Q: What is the target, and what is its binding site like?

A: It is a bacterial protein annotated as a nucleoside diphosphate kinase, possibly just one domain. The site combines exposed aromatic side chains with many arginines and lysines. All structures and binding outcomes here are computed, with no experiment behind them.

Q: The target sequence is: MYQDEKLVCEDCGAEFVFTAGEQEFYAEKGLVNKPKRCPECRKARRKNHRKQRRMYEAVCSKCGAQTQVPFKPIPGKEVYCKECFAKEQETAQE

The starting minibinder, with 66 residues, is: PNFSPREMAKLLLIAMDEKIDDIEKAAKAIVSILGSLEVQITYMKMMERIDEIWELREEIGELLEQ

Computed backbone of the complex, before any changes:
């Protein structure tokens, strides 16, 4: 037996309801993970996924150009821009 | 309760959205831990694939809202 469950949105912290019917449907389809985001944050992420992807400023270790990468640069580790990665891969193959 | 086919599809897309987000988070964690140049470029390639999946997902979602 399923009962309506209040969940907390991982993005905004708002409470939202995961209904008993939805829980039953998830179980029937073998979906083990509950929703993590409220309906509004789901919609925002879905519509603006590229704009909402966190981009980090970095300086390319090979060419020195200012670039943005979709991961947090690790102190002490090199970062290449996309163009330098392409060039590095060509050189490595040779 | 009984869900219409449209409602069932919307629920499945919501579940799919969470899986896509989980994959992206796991990949980001891996690049943050390993950090080699090879891992960095693989992660950037994965993000391009994920962006393409989101675009197709949006197309389906728009059809369901009609």
């Amino acid at each position: 037996m399923y009962q309506d469950e209040k969940l907390v949105c991982e993005d905004c912290g708002a409470e939202f309801v995961f209904t008993a019917g939805e829980q039953e449907f998830y179980a029937e389809k073998g979906l083990v993970n509950k929703p993590k985001r409220c309906p509004e944050c789901r919609k925002a992420r879905r519509k603006n996924h590229r704009k909402q992807r966190r981009m980090y400023e970095a300086v390319c270790s090979k060419c020195g150009a200012q670039t943005q990468v979709p991961f947090k640069p690790i102190p002490g580790k090199e970062v290449y821009c996309k163009e330098c990665f392409a060039k590095e891969q060509e050189t490595a193959q040779e | 309760p009984n869900f219409s086919p449209r409602e069932m599809a919307k629920l499945l897309l919501i579940a799919m959205d969470e899986k896509i987000d989980d994959i992206e988070k796991a990949a980001k964690a891996i690049v943050s831990i390993l950090g080699s140049l090879e891992v960095q470029i693989t992660y950037m390639k994965m993000m391009e694939r994920i962006d393409e999946i989101w675009e197709l997902r949006e197309e389906i979602g728009e059809l369901l809202e009609q």

How do they meet?

A: The binder's first helix runs past target F25 and a basic stretch including K36, R37 and R45. Its second helix meets target P70, F71, F85 and more arginines. Each round mutates the best binder so far, called the parent sequence.

Q: State how K25->Q/I41->S alters the interaction.

A: The predicted interaction is essentially unaltered, so the parent sequence stays. Binder K25 gives up a salt bridge to target E10 but also escapes the like charge of R37, which may compensate. Serine, like isoleucine, rests against target F85.

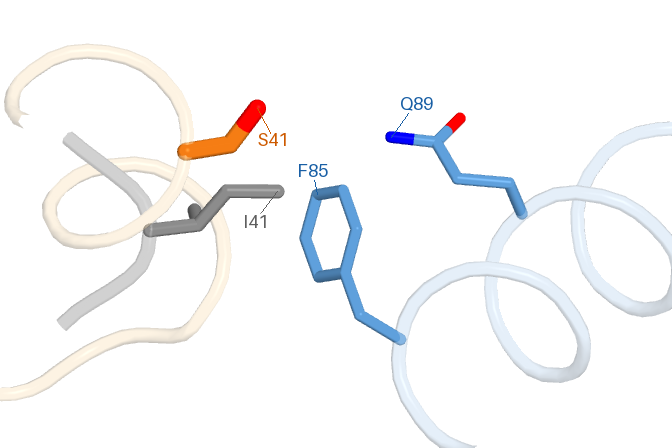
I41->S is shown near target F85 and Q89, with the old side chain gray, the new one orange and target residues blue. In every panel, a dashed line is a polar contact in that particular model; some don't hold up in repeat predictions, and the text doesn't count them.

Q: Might F3->Y/S32->M be expected to bind more poorly?

A: No; predicted binding is similar, and neither mutation is kept. Tyrosine retains contact with target F25 and adds hydrogen bonds to the backbone of G21 and E22, without evident benefit. Binder position 32 only grazes the target either way.

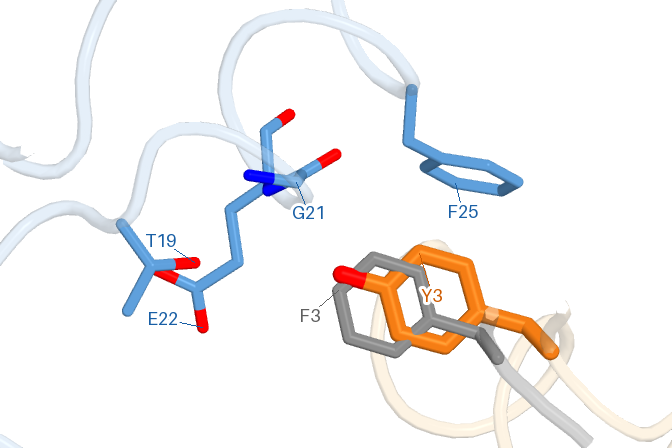
F3->Y is shown with target G21, E22 and F25.

Q: Determine whether binding rises after E18->W/R57->W.

A: No, predicted binding falls sharply. Binder E18 pairs with target R37 and hydrogen-bonds to the K36 backbone, while binder R57 lies against target R46. Trading the acid for a bulky ring may be costly, but the variant cannot be placed reliably, so its contacts are unknown.

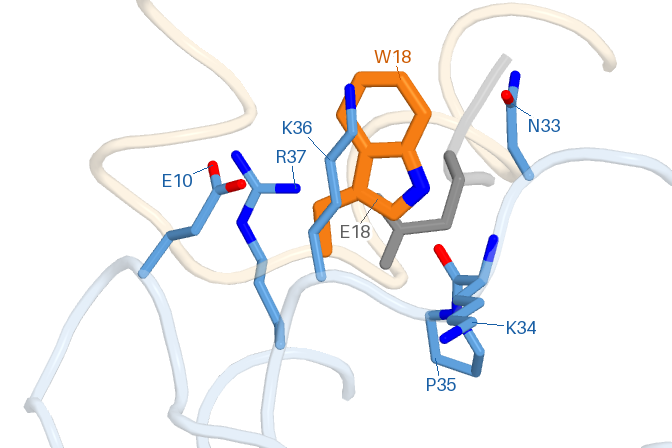
E18->W is overlaid on the parent's pose beside target P35, K36 and R37.

Q: Judge M44->D/K45->Y: does binding drop?

A: Yes, it is predicted to drop steeply. Binder M44 sits against target P70 and F71, whereas binder K45 hardly reaches target Q89. A charge probably suits that nonpolar patch poorly, though the variant has no dependable pose and the two effects cannot be separated.

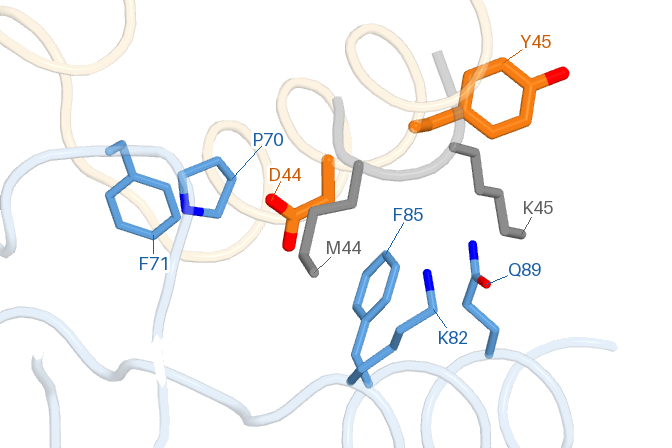
M44->D/K45->Y is shown with target P70, F71, F85 and Q89.

Q: How would L34->W/E58->Y change engagement with the target?

A: Modelled engagement is about unchanged, and the parent sequence stays. Tryptophan finds no lasting contact. Tyrosine swaps a salt bridge with target R46 for a hydrogen bond to its backbone, while binder W54 and R57 lose their packing against that arginine.

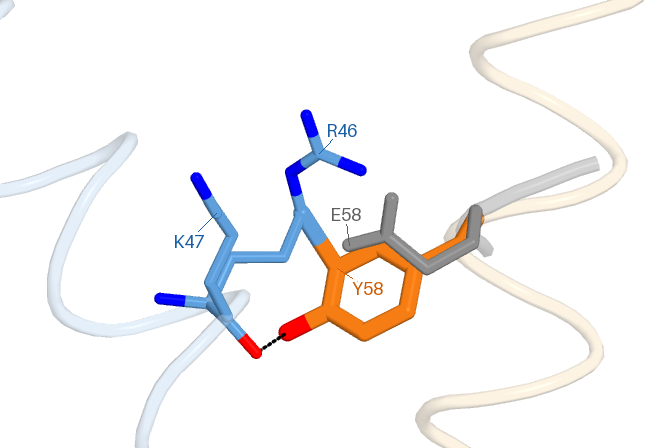
E58->Y is shown beside target R46 and K47.

Q: State how E24->D/E58->H alters the interaction.

A: The predicted interaction is diminished. Binder E24 forms salt bridges with target R45 and R53, and binder E58 with target R46. Shortening one acid and removing the other may weaken those pairings, but the new pose is too uncertain to tell.

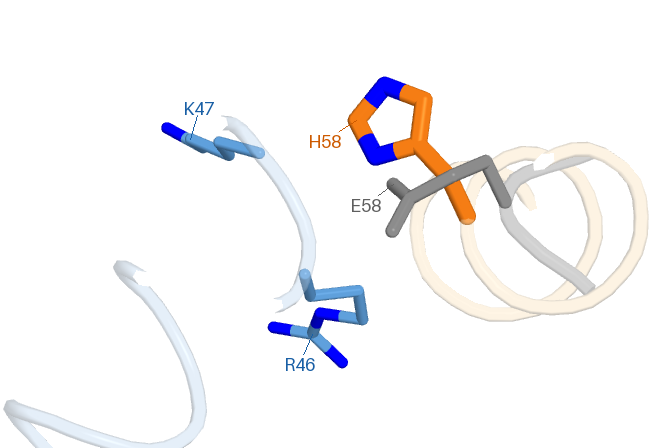
E58->H is shown beside target R46 and K47.

Q: Might L11->V/Q40->F bind more poorly?

A: Yes, poorer binding is expected. Binder L11 touches target E22 and F25, and binder Q40 meets target F71 while hydrogen-bonding to the E78 backbone. Valine has less reach and phenylalanine more bulk, but no trustworthy pose shows which matters.

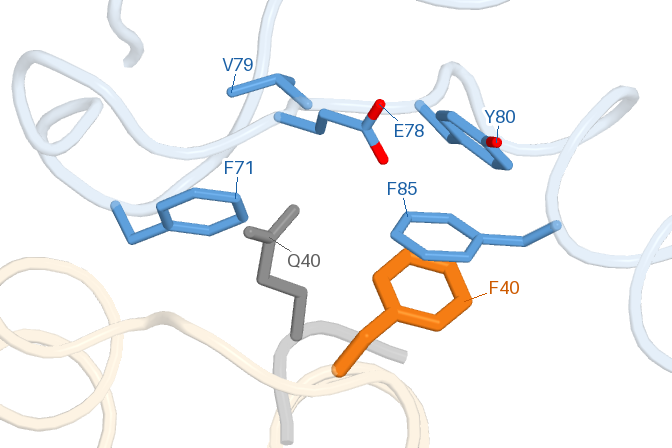
Q40->F is overlaid on the parent's pose near target F71, E78 and F85.

Q: Determine whether binding rises after I14->M/Y43->F.

A: No, predicted binding stays flat, so neither is kept. Methionine retains target R42 and adds Y26, and binder D17 gains a salt bridge to target R46. Phenylalanine still covers target P70 and F71 but lacks the hydroxyl that bonds to the P70 backbone. Gains and losses may cancel.

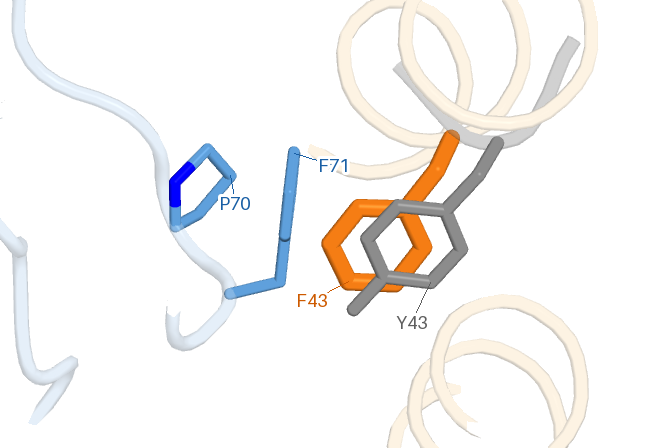
Y43->F is shown with target P70 and F71.

Q: Judge L34->Q/Q40->V: does binding drop?

A: No, it holds steady in the prediction, and the starting design remains the parent sequence. Binder position 34 still only brushes target K77. Valine loses the bond to target E78 but touches F71 and F85, while binder Y43 loses its hydrogen bond and its contact with target F71.

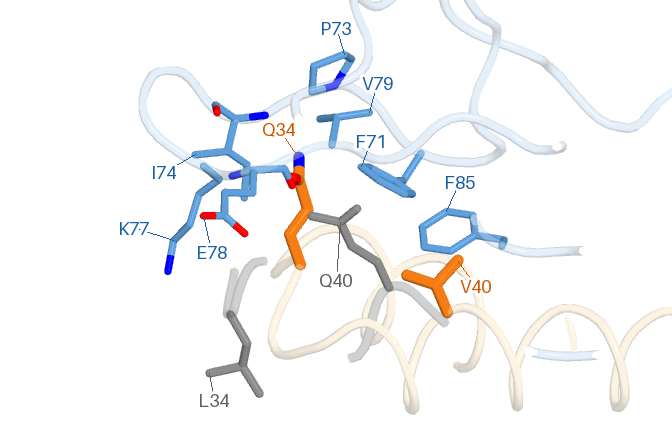
L34->Q/Q40->V is shown with target F71, K77, E78 and F85.

Q: How would M8->Q/E18->D change engagement?

A: It strengthens predicted engagement, and both mutations enter the parent sequence. Glutamine still lies against target F25. The shorter acid keeps the bond to the target K36 backbone and the R37 salt bridge, and binder D17 now touches target R42. These small differences do not clearly explain the gain.

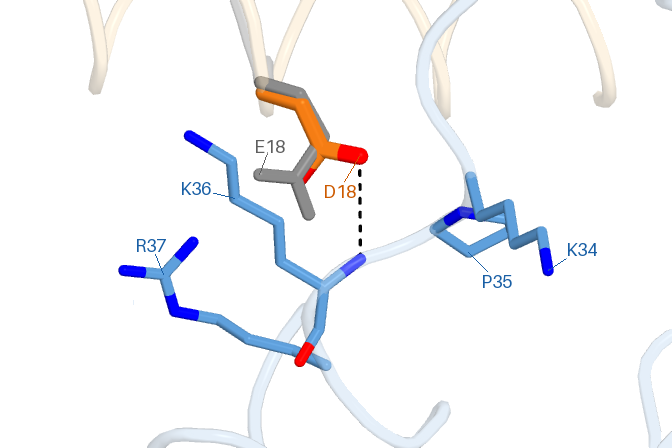
E18->D is shown beside target P35, K36 and R37.

Q: State how Q40->F/R57->D alters the interaction.

A: The modelled interaction is diminished. Aspartate turns a repulsion with target R46 into a salt bridge, but the binder shifts. Phenylalanine touches target P70 in place of glutamine's contacts with F71, F85 and E78, and binder Y43 loses its hydrogen bond. The ring may fit poorly here.

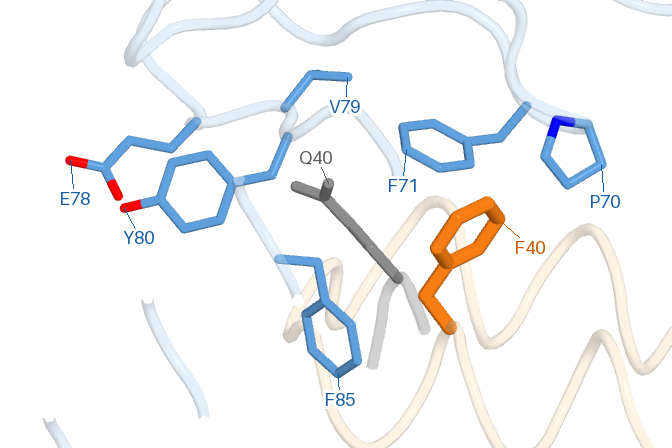
Q40->F is shown among target P70, F71, E78 and F85.

Q: Might S32->E/I41->N bind more poorly?

A: No; it is predicted to bind far better and becomes the parent sequence. Where serine scarcely reaches target I74, glutamate lies along K72 and hydrogen-bonds to its backbone. Binder K28 gains a hydrogen bond to target Y56, and asparagine keeps target F85 while losing Q89. The new bonds plausibly help, though neither mutation is tested alone.

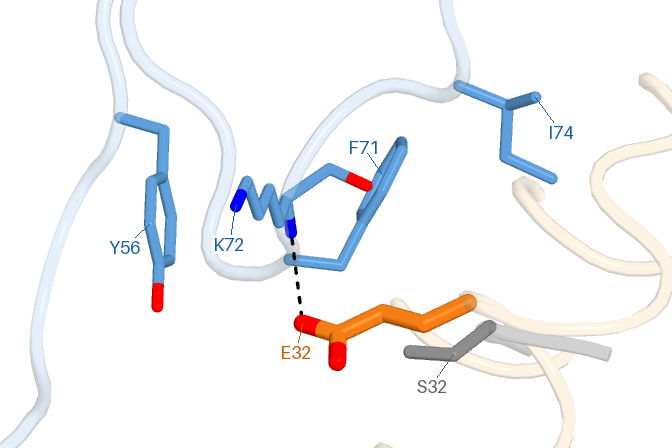
S32->E is shown with target Y56, F71, K72 and I74.

Q: Determine whether binding rises after D18->G/Q40->M.

A: No, predicted binding falls a long way. Binder D18 by now pairs with target R42 and bonds to the K36 backbone, and glycine does neither. Methionine loses the target E78 bond and only skims the aromatic patch. Binder I14, D17 and E32 also lose polar contacts, suggesting widespread loosening.

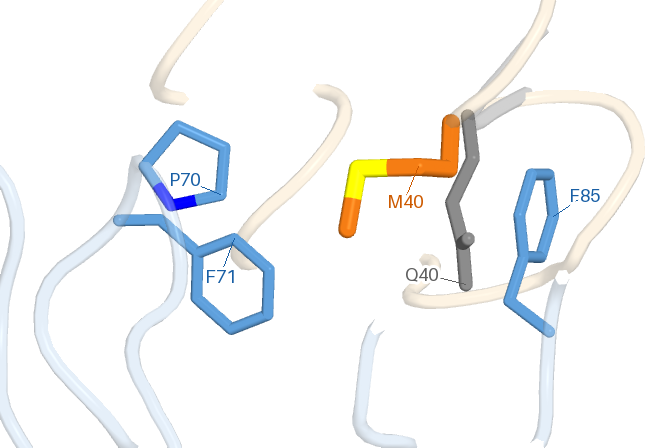
Q40->M is shown near target P70, F71 and F85, with the old binder overlaid on the new pose.

Q: Judge L12->E/D21->W: does binding drop?

A: Yes, a large drop is predicted. Glutamate keeps target F25 and adds a salt bridge to K29. Tryptophan, however, replaces salt bridges to target K36, R37 and R45 with packing against R42, R45 and R46, and binder D18 loses hold of target K36. This basic cluster probably needs an acid.

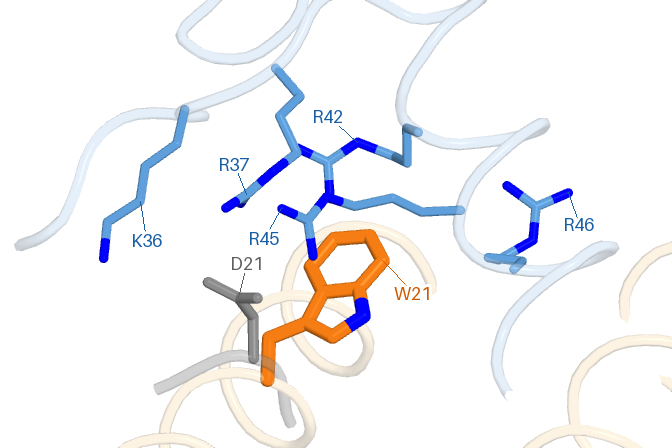
D21->W is shown among target K36, R37, R42, R45 and R46.

Q: How would M47->V/E58->N change engagement?

A: It strengthens modelled engagement, and both are carried forward. Valine keeps target R53 and adds P70. Asparagine exchanges the salt bridge with target R46 for packing and a backbone hydrogen bond, and binder D51 gains a bond to target H49. Tyrosine at binder position 58 makes similar contacts without a gain, so that exchange alone may not explain it.

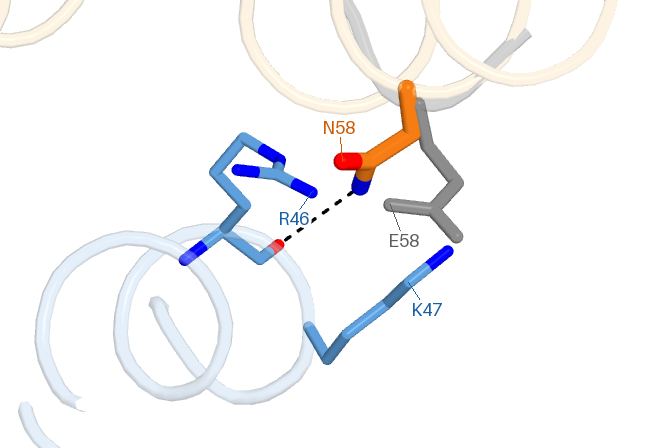
E58->N is shown beside target R46 and K47.

Q: State how L12->I/L34->E alters the interaction.

A: The computed interaction is diminished. Isoleucine still touches target F25, and glutamate replaces a backbone hydrogen bond to target K77 with a salt bridge. Meanwhile binder I14, D17 and D18 all lose polar links to target R42, which may outweigh the new pairing.

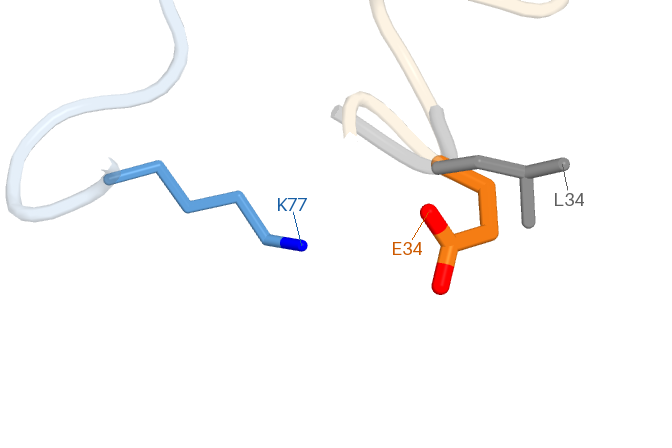
L34->E is shown beside target K77.

Q: Might L12->D/D18->Y bind more poorly?

A: Yes, much poorer binding is expected. The new aspartate pairs with target K29 but leaves F25, as do binder F3 and Q8. Tyrosine meets target Y26 and L31 instead of K36 and R42. Losing both aromatic packing and an acidic anchor is a likely cause.

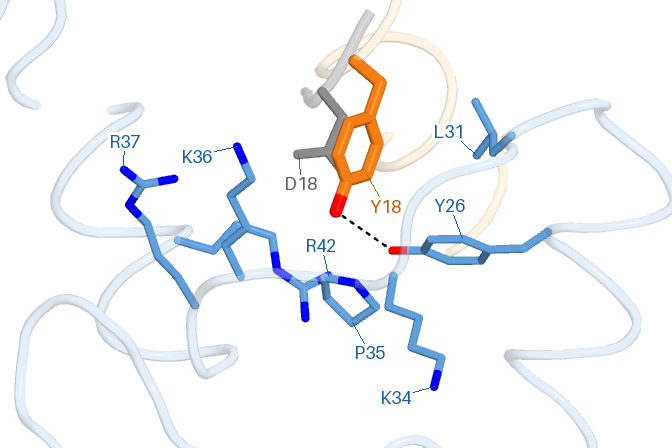
D18->Y is shown with target Y26, L31, K36 and R42.

Q: Which design comes out best overall?

A: The one carrying M8->Q/E18->D/S32->E/I41->N/M47->V/E58->N, predicted to bind far better than the start. Its sequence is: PNFSPREQAKLLLIAMDDKIDDIEKAAKAIVEILGSLEVQNTYMKMVERIDEIWELRNEIGELLEQ

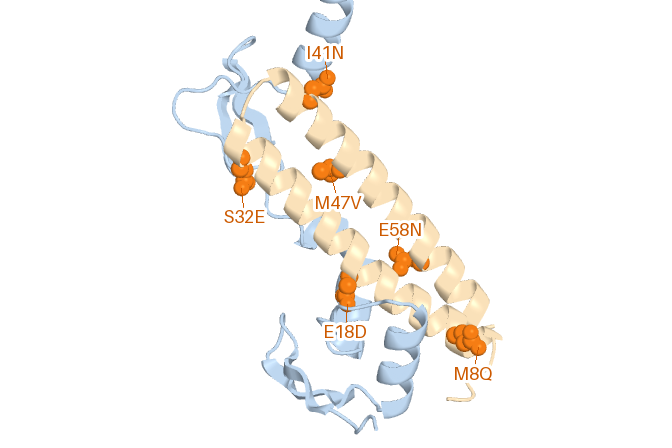
The final complex shows the target in pale blue and the binder in pale orange, with side chains that differ from the start as orange spheres.

Q: What does this target want from a binder?

A: The predictions favor acids facing its basic residues. Binder D17, D18, D21 and D22 meet the cluster of target K36, R37, R42 and R45, while binder E24 and D51 pair with target R53. They also favor covering target F25 with binder F3, L11 and L12, and the target P70, F71 and F85 patch with binder L37, Y43, M44 and V47. Polar binder residues K28, E32, Q40 and N58 add hydrogen bonds, mostly to the target backbone.

Because the mutations come in pairs, lessons about single positions are inferences. Still, the predictions argue against removing the acids at binder positions 18 and 21, or putting acids at 12 and 44. At binder position 40 they tolerate valine but disfavor variants with phenylalanine or methionine. An added salt bridge is not enough when established contacts are lost along with it.